# Designing a nanobody against calpastatin

The target is bacterial calpastatin, possibly a single domain of it: MTNNNSYQDLYNLQRFVDAQEKVYKTVIDELKNAKKSSHWMWFIFPQINGLGKTSTSIFYSIKSIQEAKQYINHDLLGKRLKECVTILLTIEETSSEKIFGFPDCMKLKSSLTLFSEISDSDSIFYQGLNKFFRGSKDEKTLQILSTLER

The starting nanobody, numbered sequentially along its chain: QVQLQQSGGGLVQAGGSLRLSCAASGRTDLIIYIGWFRQAPGKEREFVGGIDFIPSTTTYADSVRGRFTISRDDAKATVYLQMNSLKPEDTAVYYCATARRVKDLTKPESYGIWGQGTQVTVSS

Backbone model:
Amino acid sequence: MTNNNSYQDLYNLQRFVDAQEKVYKTVIDELKNAKKSSHWMWFIFPQINGLGKTSTSIFYSIKSIQEAKQYINHDLLGKRLKECVTILLTIEETSSEKIFGFPDCMKLKSSLTLFSEISDSDSIFYQGLNKFFRGSKDEKTLQILSTLER
Amino acid sequence: QVQLQQSGGGLVQAGGSLRLSCAASGRTDLIIYIGWFRQAPGKEREFVGGIDFIPSTTTYADSVRGRFTISRDDAKATVYLQMNSLKPEDTAVYYCATARRVKDLTKPESYGIWGQGTQVTVSS
Repeated sequence: MTNNNSYQDLYNLQRFVDAQEKVYKTVIDELKNAKKSSHWMWFIFPQINGLGKTSTSIFYSIKSIQEAKQYINHDLLGKRLKECVTILLTIEETSSEKIFGFPDCMKLKSSLTLFSEISDSDSIFYQGLNKFFRGSKDEKTLQILSTLER
Repeated sequence: QVQLQQSGGGLVQAGGSLRLSCAASGRTDLIIYIGWFRQAPGKEREFVGGIDFIPSTTTYADSVRGRFTISRDDAKATVYLQMNSLKPEDTAVYYCATARRVKDLTKPESYGIWGQGTQVTVSS
């Protein structure tokens, strides 16, 4: 029997819930220790579609502004994204490359840019850009967003 | 800019109970940990316990474990310290504070914003 409530998840945000289910505690521990050492970047800090070329990057990419809004307003996913950014704002380390390595540090920039664009100007996402990237936004993300329906 | 406003406290007989409140306002979305400290006259501030918001867990100093309980009410942005089976040794000024670090959370130096303090006096 098909789940009649599937229309509530128009963007299949369940893919993020499923990916995070067994690893979120590890994510929090690694962020608190200022060192990402396991594989979770795509589904903890999602970025706009059009940046990555692998099937995994495409699968976990955010396809629209409406999906990004549903993500940040999701009771679990939005809460978790804000928790992760709040930890990053609290730890002493200021180098995203030391925490995440390359290229994951650039995925952080892209994700913070995406969510800062749909949040208030003093949001924690922009504060993350200030702390780790001197307030600089990911220009590729901005270009893609400019082509999308608001 | 977080602000912490404390309430509760007072005089109580040994064996009694009190509940302290620590109400947060301002950028409460930036709070990751609230610690409780106490300071008796002539002594340094001493960690009593704390509540981690991410994940939601509590930690207590050995001297209060089993007698004190920390809880929170997210709707009111308030953290409570429930103190049961109070002893004269619990007499102190109690402070809540927000952490500015994720480590060394028993040390006052790891905290940025402090409540104003409230006196708890336990008579024998």

All structures here are computed, and every verdict on binding is a prediction drawn from a modeled interface, not a measurement.

## L30V and P55I

Is the L30V/P55I mutant predicted to lose affinity for the target? Yes, heavily. In the starting design, our first running best, Leu30 in CDR1 grazes the target's Thr86, Leu89, Ile124 and Gln127, while Pro55 in CDR2 brushes its Ile28 and Lys32. The mutant cannot be placed reliably on the target. Such light contacts hardly explain the loss, though both edits could alter loop shape.

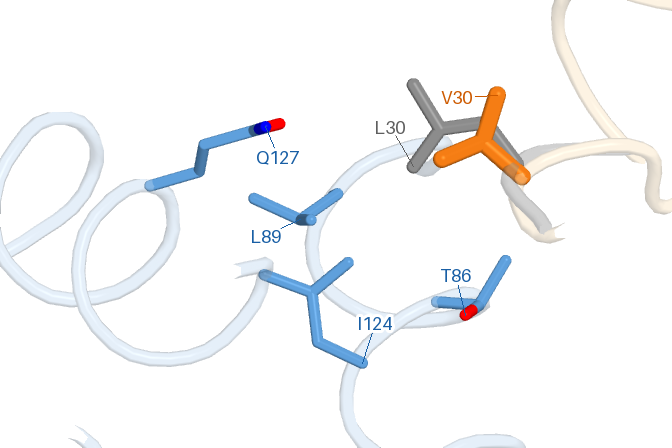
L30V laid onto the earlier design's pose near Thr86, Leu89, Ile124 and Gln127, with the old side chain gray, the new one orange and target residues blue. Throughout, dashed lines are the polar contacts of just the one model drawn; the description keeps to bonds found in a majority of the models.

## I54L and K103R

Would the I54L/K103R mutant be preferred over the running best? No, the running best is predicted to bind far better. Ile54 in CDR2 rests against the target's helical Ile28, Glu83 and Ile87, and its backbone hydrogen-bonds to Lys32. Lys103 in CDR3 only skims the target's Lys32 and Asn33. No convincing pose emerges for the mutant. Leucine branches differently from isoleucine and may fit poorly, but either edit could be responsible.

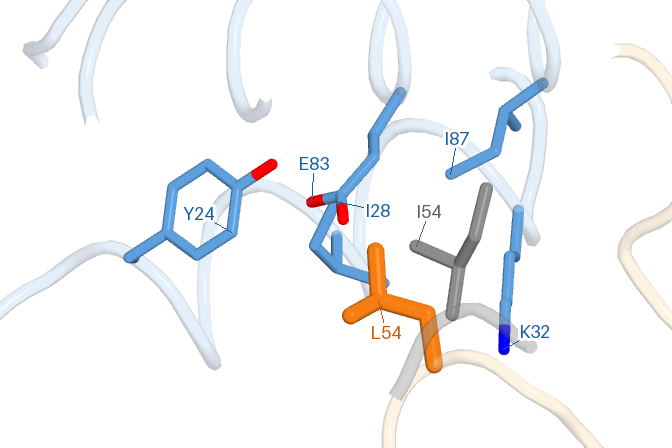
I54L beside the target's Tyr24, Ile28, Lys32, Glu83 and Ile87.

## L30F, D52Q and I54K

What is the likely effect of L30F, D52Q and I54K together? A large predicted loss in binding, with no dependable pose. Asp52 in CDR2 forms a salt bridge with the target's Lys32, which neutral glutamine cannot reproduce. Lysine at 54 brings charge to a largely nonpolar patch, and phenylalanine adds bulk at 30. Any of these could contribute.

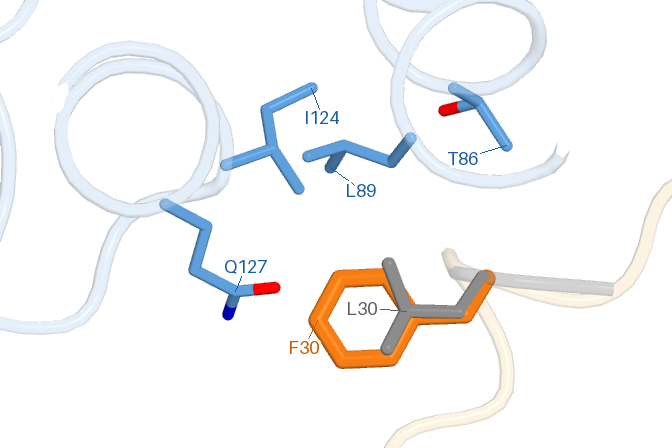
L30F laid onto the earlier pose, near the target's Thr86, Leu89, Ile124 and Gln127.

## I54N and V102A

Suppose we need a binder at least as good as the running best. Does the I54N/V102A mutant clear that bar? No, it is predicted to fall far short. Val102 in CDR3 lies against the target's Lys32, Thr90 and Ile91, and alanine offers less surface to bury there. Asparagine makes position 54 polar. Together they probably weaken the hydrophobic packing, and the model finds no settled pose.

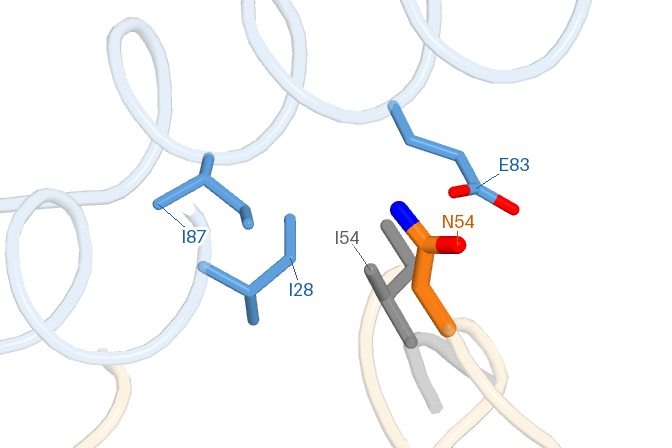
I54N laid onto the earlier pose, beside the target's Ile28, Glu83 and Ile87.

## D29E and P55E

Does the D29E/P55E mutant lose predicted affinity? No, it gains affinity. Where proline made only glancing contact, Glu55 packs against the target's Lys25 and forms salt bridges with Lys25 and Lys32. These may outweigh its closeness to the target's negatively charged Asp29 and the loss of the binder's Ile54 backbone hydrogen bond.

In CDR1, the binder's Asp29 grazed the target's Thr86 and Ile124, and Glu29 grazes only Thr86. The contacts point toward Glu55, but the edits are not tested separately. Both enter the running best.

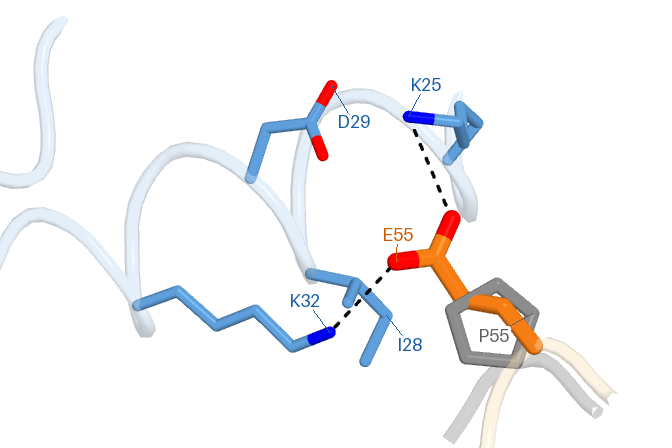
P55E among the target's Lys25, Ile28, Asp29 and Lys32.

## R27N, R100Y and R101N

Would we choose the R27N/R100Y/R101N mutant over the running best? No, its modeled binding is much weaker, and its placement is uncertain. Arg27 in CDR1 lightly touches the target's Asp122, Ile124 and Gln127. In CDR3, Arg100 brushes the target's Thr90, while Arg101 packs and forms a salt bridge with its Glu92. Removing both neighboring arginines may leave that acidic loop residue without a partner.

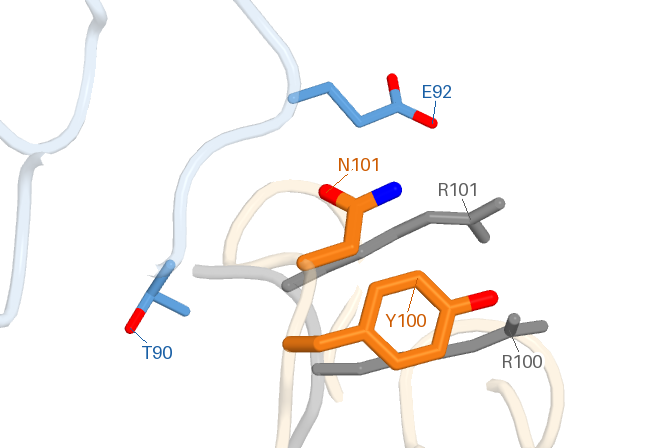
R101N and R100Y near the target's Thr90 and Glu92.

## V102F

What should we expect from V102F? A predicted gain in binding. Valine met the target's Lys32, Thr90 and Ile91, whereas phenylalanine packs on Lys32 and Ile91. Its broad ring plausibly suits the isoleucine and the hydrocarbon stem of the lysine.

CDR1 also engages more closely: the binder's Arg27 hydrogen-bonds to Gln127, and its Leu30 settles against Leu89 with a backbone hydrogen bond to Thr90. One edit seems to reseat the wider interface, and Phe102 is carried forward.

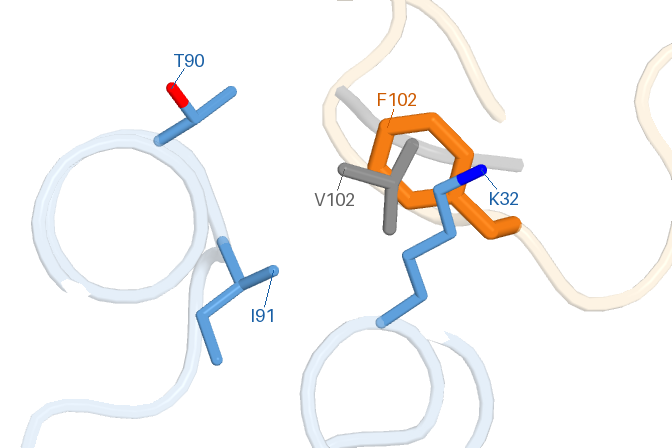
V102F beside the target's Lys32, Thr90 and Ile91.

## R27Y and D52V

Does the R27Y/D52V mutant at least match the running best? No, it falls well short in the prediction and yields no trustworthy pose. The edits replace the arginine that hydrogen-bonds to the target's Gln127 and the aspartate that pairs with its Lys32. Valine cannot balance a lysine's charge, which may account for part of the loss.

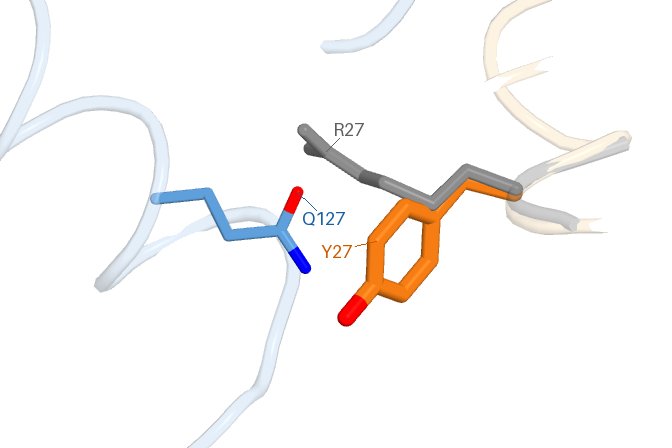
R27Y laid onto the earlier pose, near the target's Gln127.

## F102P

Is F102P expected to cost affinity? Yes, a great deal. The aromatic ring that covered the target's Lys32 and Ile91 is gone, and no clear binding pose remains. Proline has little reach and constrains the backbone, so it may both remove packing and distort CDR3.

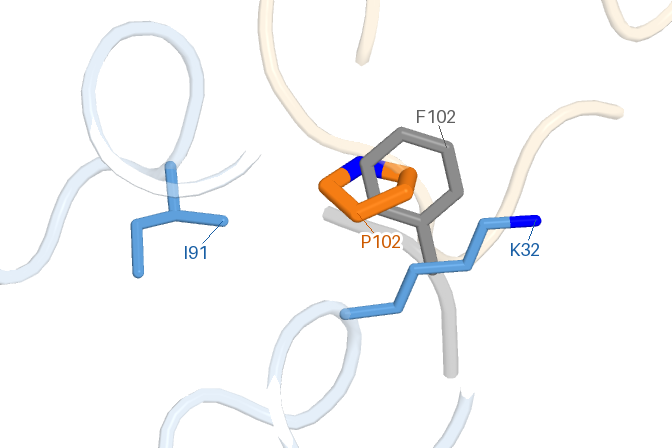
F102P near the target's Lys32 and Ile91.

## L30I and I32V

Would the L30I/I32V mutant be preferred for engaging the target? Yes, it is predicted to bind better. Ile30 keeps leucine's packing on the target's Leu89 and its backbone hydrogen bond to Thr90. Also in CDR1, the binder's Ile32 rested on the target's Ile87 and Thr90, and the smaller Val32 adds Thr86. The binder's Phe102 now reaches Thr90 too.

These modest changes of shape may let the loops sit closer to the helix. The pair joins the running best, with the credit undivided.

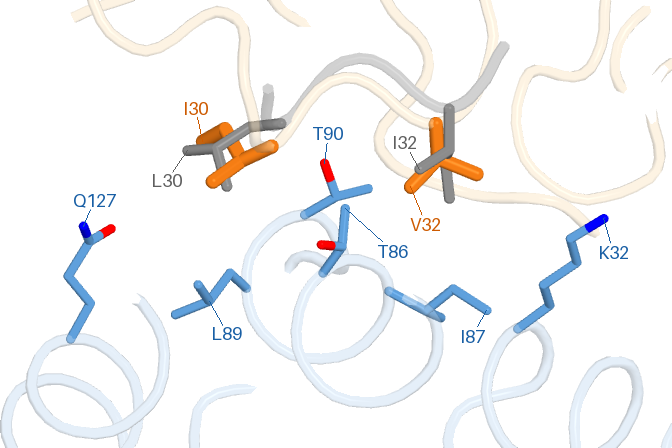
I32V and L30I near the target's Thr86, Ile87, Leu89 and Thr90.

## I54L, E55D and F102Y

What are I54L, E55D and F102Y likely to do together? They bring a steep predicted drop in binding and no reliable pose. Leucine reshapes the side chain lying on the target's Glu83 and Ile87. Aspartate shortens the reach toward its Lys25 and Lys32, and tyrosine adds a hydroxyl to the ring against Lys32, Thr90 and Ile91. We cannot single out a cause, but chemical similarity is evidently no guarantee of fit.

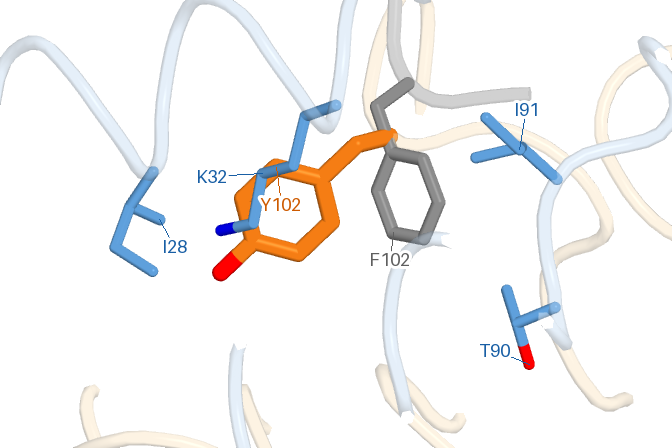
F102Y laid onto the earlier pose, among the target's Ile28, Lys32, Thr90 and Ile91.

## R27Y and R100L

Does the R27Y/R100L mutant meet the standard of the running best? No, it is predicted to miss by a wide margin. Tyr27 only grazes the target's Gln127, where arginine made a hydrogen bond. Arg100 had a backbone-to-backbone hydrogen bond with the target's Glu92, but Leu100 merely brushes Thr90, Ile91 and Glu92. Leucine has the same backbone groups, so losing that bond suggests the loop has shifted.

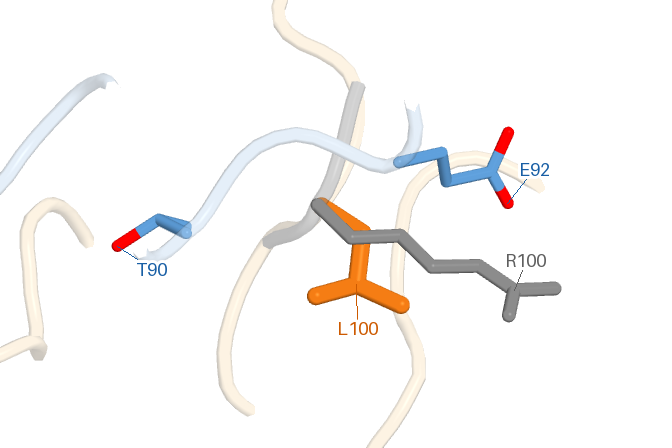
R100L near the target's Thr90 and Glu92.

## R100G and F102E

Does predicted affinity fall with R100G and F102E? Yes, sharply, and the mutant has no well-defined pose. Glycine may loosen the stretch of backbone that bonds to the target's Glu92. Glutamate at 102 could in principle pair with the target's Lys32, but it gives up the ring's nonpolar contact with Thr90 and Ile91.

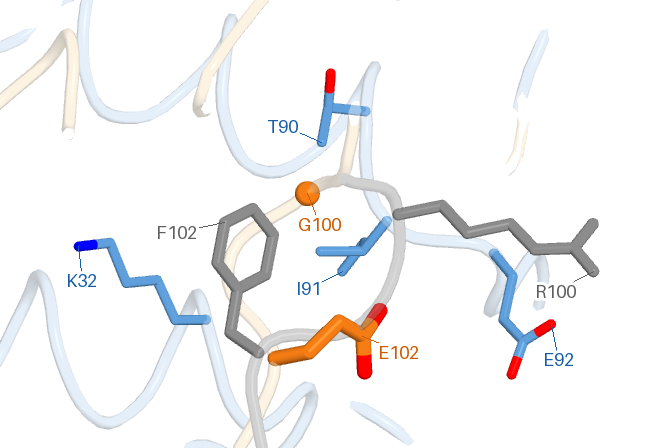
F102E and R100G laid onto the earlier pose, near the target's Lys32, Thr90, Ile91 and Glu92.

## E55I and F102H

Would the E55I/F102H mutant be the better choice? No, the prediction strongly favors the running best and cannot place the mutant with confidence. Isoleucine cannot form Glu55's salt bridges with the target's Lys25 and Lys32. Histidine keeps a ring at 102, but a smaller, more polar one that may suit the target's Ile91 less well. Their separate effects are unknown.

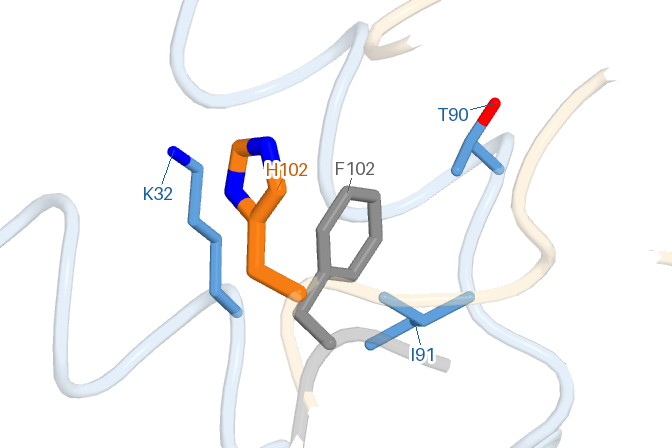
F102H laid onto the earlier pose, beside the target's Lys32, Thr90 and Ile91.

## R27Y

What is the likely effect of R27Y alone? A predicted loss in binding. Arginine's hydrogen bond to the target's Gln127 disappears, and tyrosine makes no lasting contact in its place, perhaps because its rigid ring cannot aim the hydroxyl suitably. The loss is smaller than with R27Y/R100L on the same running best, which suggests that R100L does harm of its own.

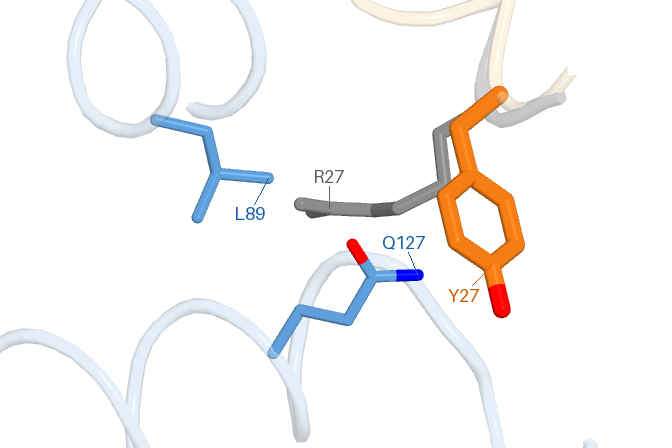
R27Y near the target's Leu89 and Gln127.

## R27N, E55P and R101S

Does the R27N/E55P/R101S mutant clear the bar set by the running best? Yes, and it is predicted to surpass it. Asn27 retains the hydrogen bond to the target's Gln127, and the binder's Glu29 now bonds to Gln127 as well and packs on Ile124.

Restoring Pro55 gives up the packing on the target's Lys25 and the salt bridges to Lys25 and Lys32, leaving a light touch on Lys32. It also removes the like charge near the target's Asp29, and the binder's Ile54 regains its backbone hydrogen bond. Ser101 only grazes the target's Glu92, but the binder's Arg100 now supplies the salt bridge, an option missing from R27N/R100Y/R101N. All three edits are kept, though none can be credited alone.

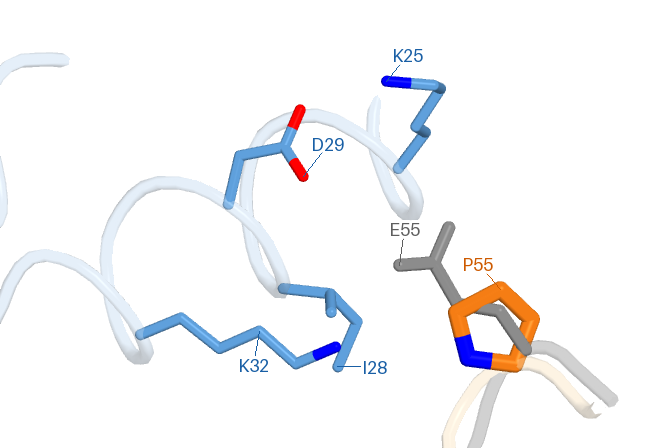
E55P among the target's Lys25, Ile28, Asp29 and Lys32.

## What this target wants

The best design overall carries R27N, D29E, L30I, I32V, R101S and V102F. It has a confidently modeled interface and is predicted to bind far better than the start.

Its sequence is: QVQLQQSGGGLVQAGGSLRLSCAASGNTEIIVYIGWFRQAPGKEREFVGGIDFIPSTTTYADSVRGRFTISRDDAKATVYLQMNSLKPEDTAVYYCATARSFKDLTKPESYGIWGQGTQVTVSS

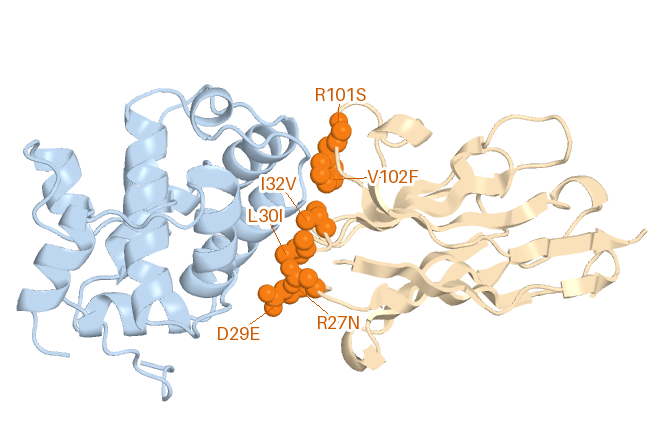
The final complex, with the target pale blue, the binder pale orange and side chains that differ from the start as orange spheres.

The predictions favor a well-fitted hydrophobic center. The binder's Ile30 meets the target's Leu89, Val32 covers Thr86, Ile87 and Thr90, and Ile54 lies against Ile28, Glu83, Thr86 and Ile87. Phenylalanine at 102, over the target's Lys32, Thr90 and Ile91, is the one improvement isolated by a single edit.

Around that center, they favor matched polar partners: an acid at binder position 52 for the target's Lys32, arginine at 100 for Glu92, and hydrogen-bonding side chains such as Asn27 and Glu29 for Gln127. The backbones of the binder's Ile54, Ala99 and Arg100 add hydrogen bonds to Lys32, Thr90 and Glu92, respectively. Position 55 can accommodate proline or glutamate, and Arg101 appears dispensable when Arg100 takes over its role.

The clearest things to avoid are proline at 102 and tyrosine at 27, each predicted to weaken binding on its own. Replacing Asp52, Ile54 or Arg100, or putting a tiny or polar residue at 102, also always accompanies a large predicted loss, although those edits are seen only in combination with others.